The target is 8-oxo-dGTP diphosphatase from Micrococcales.

Target sequence: MTVVAALLVDDLVRPTRLLAARRSAPPELAGCWEFPGGKVEPGEDLVQALRRELREELGTELTLGDRLPAPHEEGWPLTGAWRMHLWWAVPQHRPEPLEDHDALRWLAPEDLHSVPWLRTNVAIVTAVAQRMLAG

Starting binder: SERERRKRAAIALLREAKRAFKRYKKSGDREGMARAYGVMFALLVYMILTGDYDDFYDTMVEN

The two are predicted to dock like this:
């Protein structure tokens, strides 16, 4: 059970801003913020799924960077058996909230915890903020 | 139990790191902010591995 998501930044070498996306659905998750992405579909590899989701949700192609290391080989834990894999990326076009999101916000690493992230994403946000501040 | 004592200590350290981060952010101290997040990240890794992520999350979302 695999979810892929993008750590969308302004620059792959020295990122100073990260894009957070506010969910518009389902009702129990609306208003929470997340990394844009989605479930891998049959016949897709992880990068194929990532590129498809970002085109659908935000209308952008991606310049991909490295994958964010997870504490387990299977990825970052989500609910149940779901696991998330994330890649650093720069959007090639200005992202627009086309599907599943109603707001986008570019945040400095010191402000990442200023929005209400999905519960399962808080661990990832902590790791991301640490890496951006250390760099 | 020893496990519970270790968990309480981790939560206490996490709270200290959050307070330090808030102070460093207010003063604009990027190196201090990075150090505070270093502590939070280390505790995250520890608490994931001990099966205590719920306590990590609860602490992170506190006022």
């Amino acid at each position: 059970m695999t979810v892929v998501a993008a750590l969308l930044v302004d620059d792959l070498v020295r990122p100073t801003r990260l894009l957070a996306a506010r969910r518009s659905a389902p009702p129990e998750l609306a208003g929470c913020w997340e990394f844009p992405g989605g479930k891998v579909e049959p016949g897709e590899d992880l990068v194929q799924a990532l590129r498809r989701e970002l085109r659908e949700e935000l209308g952008t192609e991606l310049t991909l960077g490295d994958r964010l290391p997870a504490p387990h080989e299977e990825g970052w834990p989500l609910t149940g058996a779901w696991r998330m894999h994330l890649w650093w990326a720069v959007p090639q076009h200005r992202p627009e909230p086309l599907e599943d999101h109603d707001a986008l916000r570019w945040l400095a690493p010191e402000d990442l915890h200023s929005v209400p992230w999905l519960r399962t994403n808080v661990a990832i946000v902590t790791a991301v903020a640490q890496r951006m501040l250390a760099g | 139990s020893e496990r519970e004592r270790r968990k309480r200590a981790a939560i206490a350290l996490l709270r200290e790191a959050k307070r330090a981060f808030k102070r460093y952010k207010k003063s604009g101290d990027r190196e201090g902010m990075a150090r505070a997040y270093g502590v939070m990240f280390a505790l995250l890794v520890y608490m994931i591995l001990t099966g205590d992520y719920d306590d990590f999350y609860d602490t992170m979302v506190e006022n």

Every structure and outcome here comes from computation, not from laboratory measurement.

The first candidate is F21W, in binder helix 1, where the phenylalanine rests against target E110. Predicted binding is much weaker, and the starting design remains the parent. The candidate has no reliable placement on the target, perhaps because the larger indole ring does not fit here.

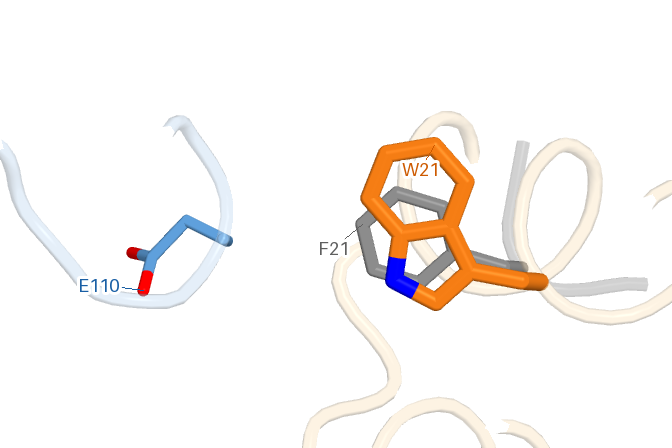
F21W beside target E110, with the old side chain gray, the new one orange and target residues blue. In every panel, a dashed line is a polar contact in that particular model; only those that persist from model to model count as bonds in the text.

Y37E+F56L+Y57F alters helices 2 and 3. Binder Y37 hydrogen-bonds to target H113 and lies against H113, T126, A129, Q130 and L133. Binder F56 meets target T126, and binder Y57 meets target R119 and V122. The combination is predicted to be strongly deleterious and is dropped. No dependable binding mode emerges. Placing a charge on a partly nonpolar surface could be costly, but the three effects cannot be separated.

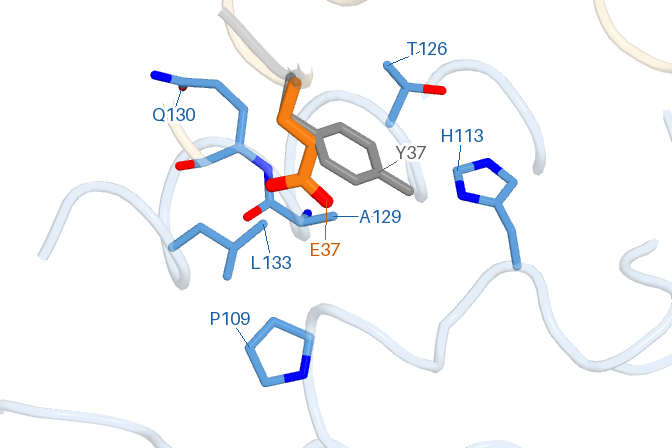
Y37E overlaid on the parent complex, near target H113, T126, A129, Q130 and L133.

M40I+F41Y+L44M lies entirely in helix 2. Binder M40 grazes target T126, binder F41 covers target A127 and Q130, and binder L44 meets target A123. The modelled interface improves greatly, and this becomes the parent. I40 and Y41 keep their predecessors' contacts, while M44 reaches target W76 and T126 as well as A123. A longer, flexible side chain may fill this space better, though the gain belongs to the edits as a set.

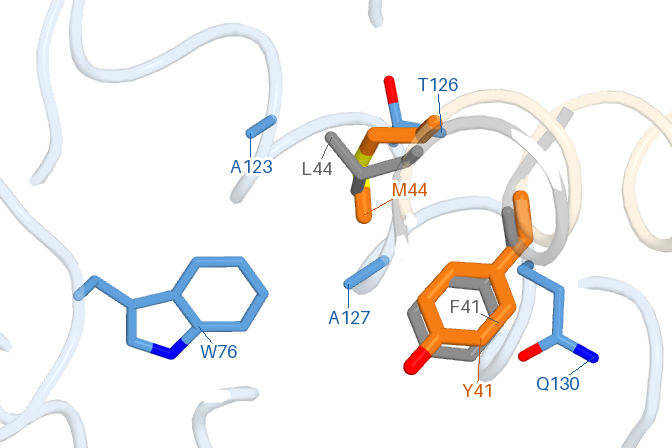
F41Y and L44M with target W76, A123, T126, A127 and Q130.

Y57W enlarges the helix 3 ring that sits on target R119 and V122. The edit is predicted to be neutral, so the parent stays. W57 adds target P77, L78 and T120, and binder R30 gains a salt bridge to target E110. However, binder R30 and Y53 lose hydrogen bonds to the backbone of target M132 and R119, respectively. These and other gains and losses may cancel.

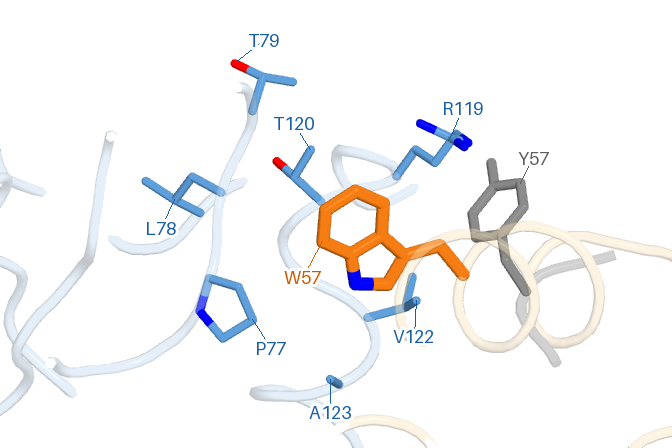
Y57W among target P77, L78, R119, T120 and V122.

D54E lengthens the helix 3 acid that forms a salt bridge with target R119. The modelled interaction gets weaker, and D54 is kept. E54 still makes the bridge, so the contacts do not explain the loss. Glutamate's extra flexibility may make the pairing less favorable.

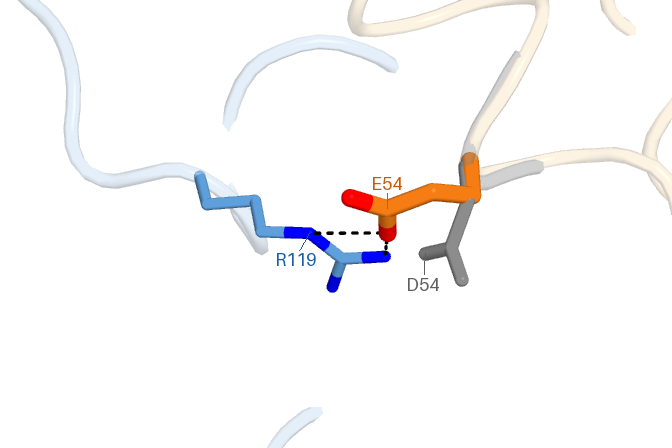
D54E with target R119.

F56V replaces the helix 3 ring lying against target T126. The modelled interface deteriorates sharply, and the edit is discarded. V56 has no lasting contact with the target, and binder M60 loses target H113. Valine is probably too short to span the gap and is also less suited to a helix. New contacts from binder I40, M44 and V45 evidently do not compensate.

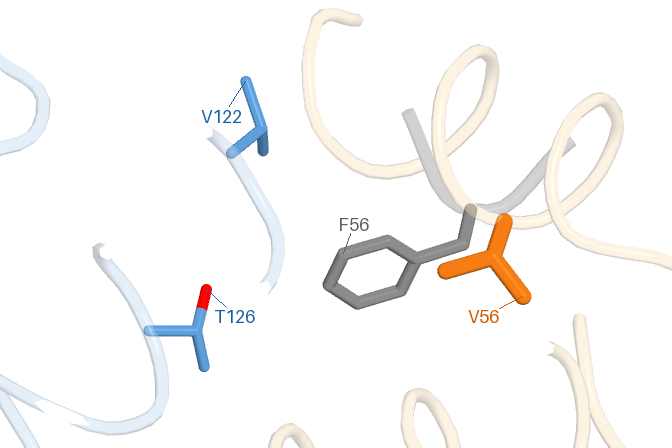
F56V near target V122 and T126.

G38S adds a side chain in helix 2, where glycine only brushes target Q130. The edit is predicted to be beneficial and is carried forward. S38 also just brushes Q130, and binder M60 loses target H113, so the contacts offer no clear explanation. Replacing a flexible glycine may steady the helix.

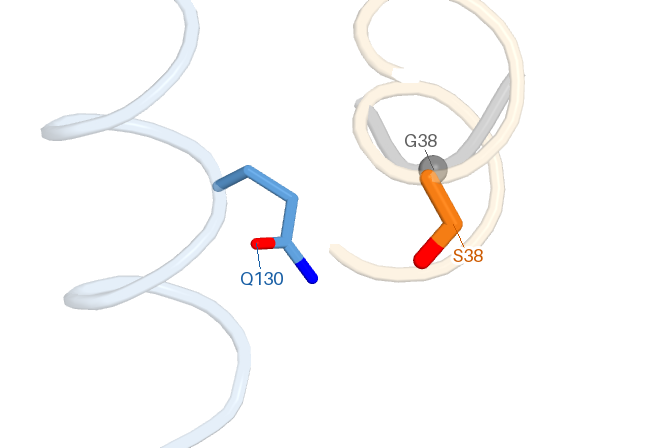
G38S beside target Q130.

In Y37I+I48V+F56Y, binder Y37 starts out hydrogen-bonded to target H113 and set against T126, A129, Q130 and L133. Binder I48, in helix 2, meets target P71, and binder F56 meets target T126. Predicted binding is far weaker, leaving the parent in place. The binder sits differently, with I37 on target E110 and L133, V48 on R119 and V122, and Y56 skimming H113. The original fit seems disrupted, but no single edit can be blamed.

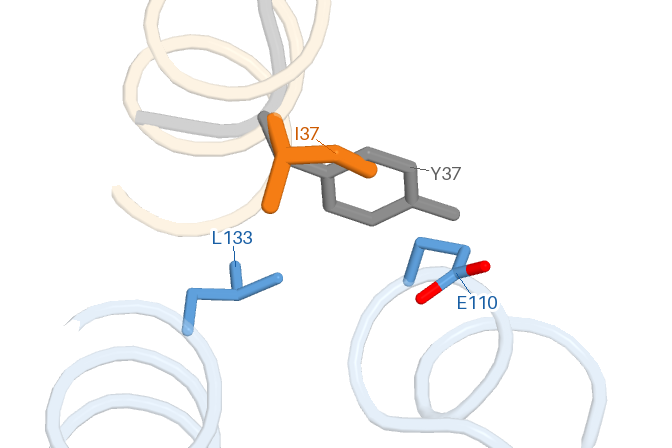
Y37I with target E110 and L133, with parent and candidate superimposed.

Y37R+I40M+L49N changes that same tyrosine and two helix 2 residues with only glancing contacts, binder I40 at target T126 and binder L49 at target H72. The modelled interaction gets much weaker, and none of the edits is kept. The candidate has no trustworthy bound structure, so it is unclear which edit matters.

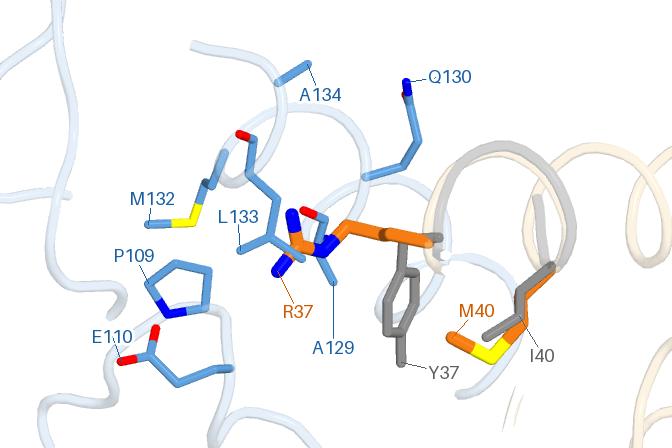
Y37R and I40M overlaid on the parent complex, near target E110, A129, Q130, M132 and L133.

Y37R alone replaces the tyrosine spanning target H113, T126, A129, Q130 and L133. It is predicted to be highly deleterious, and the parent is unchanged. Again the binder finds no reliable placement, so this edit would be enough to account for the previous result. Burying a charge against target A129 and L133 without an acidic partner is a likely cause.

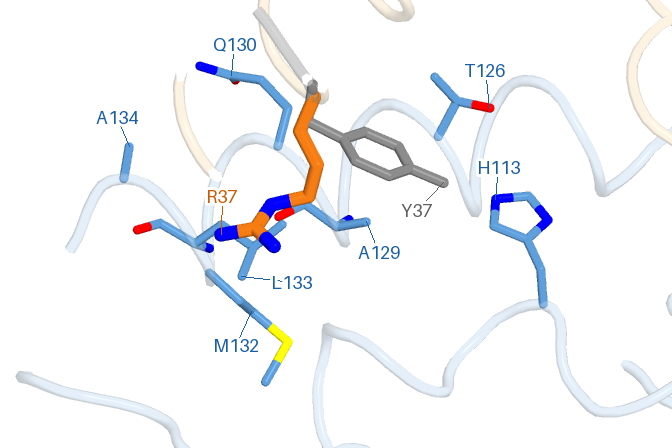
Y37R overlaid on the parent complex, near target H113, T126, A129, Q130 and L133.

Y57E puts an acid in place of the ring on target R119 and V122. The modelled interface deteriorates severely, so Y57 stays. No convincing complex forms, although glutamate could in principle pair with R119. Since tryptophan is tolerated here, the position probably needs a broad surface to cover V122 and the arginine's hydrocarbon stem.

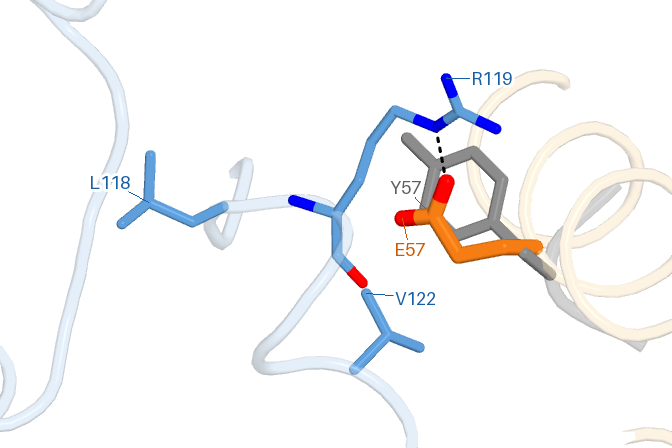
Y57E near target L118, R119 and V122.

Y37M removes the ring at position 37 and its hydrogen bond to target H113. Predicted binding is stronger, making this the new parent. M37 lies against target H113, A129, Q130 and L133. Binder S38 now hydrogen-bonds to target Q130, binder F21 reaches target L133, and binder M60 regains target H113. The tyrosine's hydrogen bond is therefore dispensable in the model. An uncharged, flexible side chain may cover this patch while letting its neighbors settle closer.

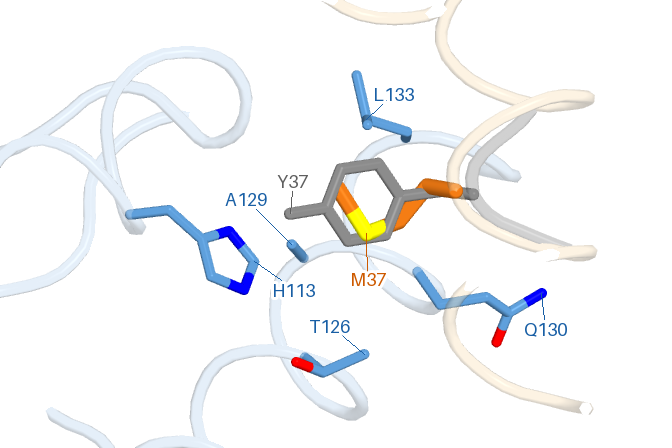
Y37M with target H113, T126, A129, Q130 and L133.

S38W+Y41F+I48V edits three helix 2 positions. Binder S38 hydrogen-bonds to target Q130, binder Y41 covers target A127 and Q130, and binder I48 lightly touches target P71, H72, W76 and A123. The modelled interaction gets far weaker, and the set is dropped. The binder shifts, putting W38 on target A129 and Q130, F41 on L112, H113, V125 and A129, and V48 on R119 and V122. Tryptophan may crowd the serine's site, though I48V also appears in the earlier repositioned candidate.

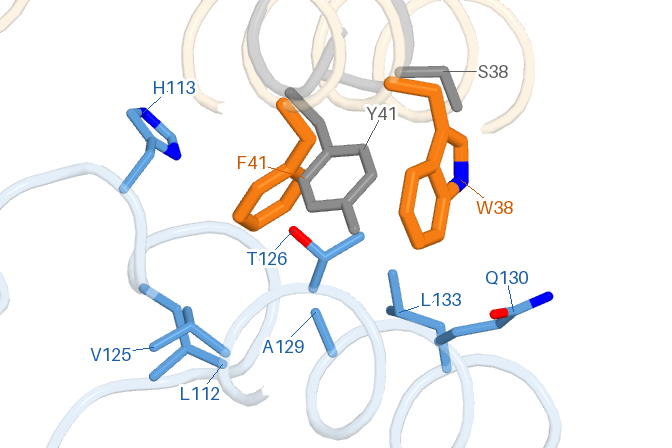
Y41F and S38W near target L112, H113, V125, A129 and Q130, with parent and candidate superimposed.

D54Y+Y57N+M60E reworks helix 3. Binder D54 pairs with target R119, binder Y57 rests on target R119 and V122, and binder M60 meets target H113 and V122. These edits are predicted to be very deleterious and are left behind. The binder has no dependable placement. Losing the salt bridge together with two nonpolar contacts to V122 plausibly unseats this helix.

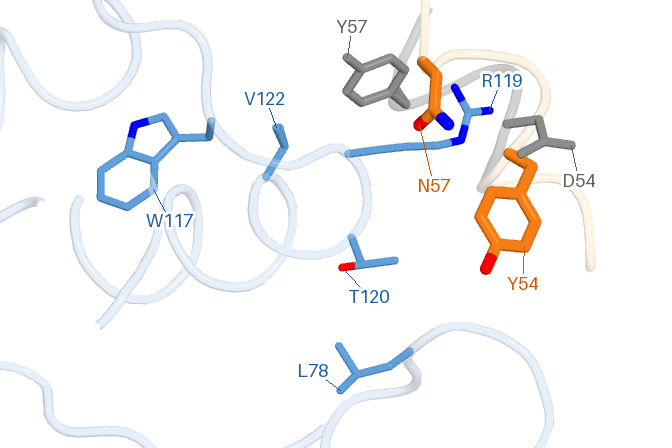
Y57N and D54Y overlaid on the parent complex, near target L78, W117, R119 and V122.

R30Y+M44Y+D54W introduces three aromatic residues. Binder R30, in helix 2, hydrogen-bonds to the backbone of target M132 and leans on L133. Binder M44 meets target W76, A123 and T126, and binder D54 pairs with target R119. Predicted binding is much weaker, and the parent stands. The binder adopts another position, where Y30 has no stable contact, Y44 meets target H113 and V122, and W54 meets P116. Lost polar anchors and added bulk could both contribute.

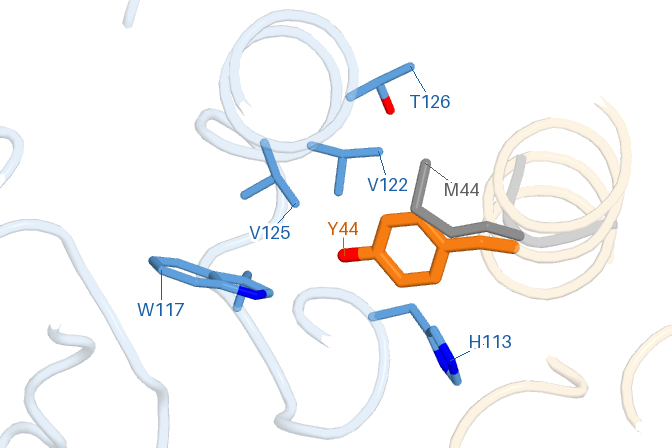
M44Y near target H113, W117, V122, V125 and T126, with parent and candidate superimposed.

Y41L replaces the helix 2 ring over target A127 and Q130. The modelled interface deteriorates, so Y41 is retained. L41 keeps both contacts and adds target T126, while binder R30 gains a hydrogen bond to the backbone of target L133. These additions do not explain the loss, but a flat ring may cover this surface better than a branched side chain.

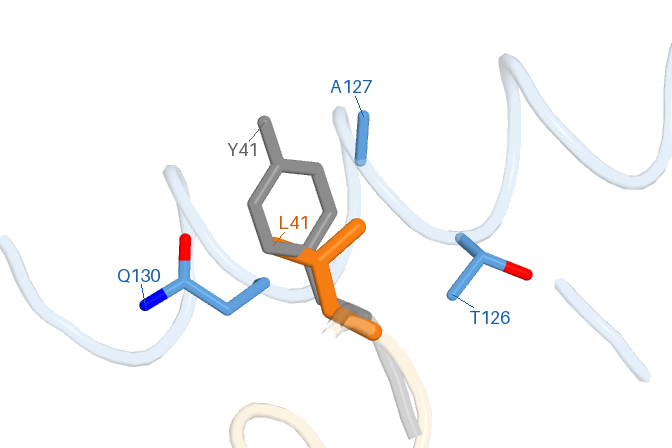
Y41L with target T126, A127 and Q130.

The best design overall carries Y37M+G38S+M40I+F41Y+L44M, all in helix 2. Its predicted binding is far stronger than that of the starting design, and its interface is modelled with confidence.

Final binder: SERERRKRAAIALLREAKRAFKRYKKSGDREGMARAMSVIYALMVYMILTGDYDDFYDTMVEN

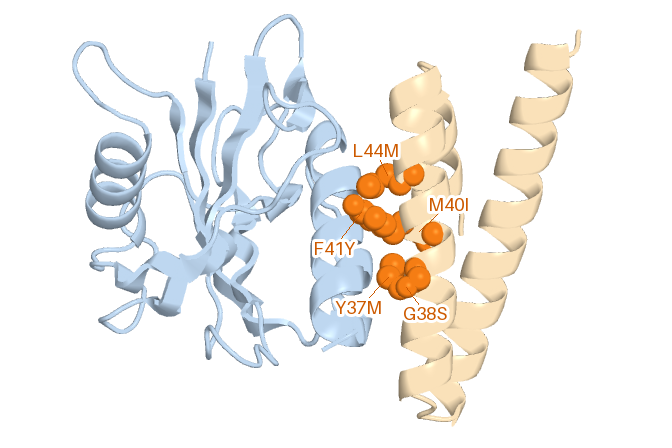
The final complex, with the target pale blue, the binder pale orange and side chains that differ from the start as orange spheres.

The predictions favor a binder that lays uncharged side chains along the target helix running through A123 to L133. In binder helix 2, they favor methionine at 37 against target H113, A129, Q130 and L133, serine at 38 beside Q130, and tyrosine over leucine at 41. Methionine at 44 reaches target W76, although its benefit is seen only alongside other edits.

In helix 3, the predictions favor phenylalanine at 56 against target T126, tyrosine or tryptophan at 57 over R119 and V122, and aspartate at 54 paired with R119. Binder F21 on target E110 and L133, the K25 salt bridge to target D111, the R30 and Y53 hydrogen bonds to the target backbone, and M60 on target H113 and V122 round out the modelled interface.

The edits to avoid, according to the predictions, are those that put charge at 37 or 57, shrink 56, enlarge 21 or lengthen the acid at 54. Added contacts alone are a poor guide, since several candidates gain them without any improvement in predicted binding.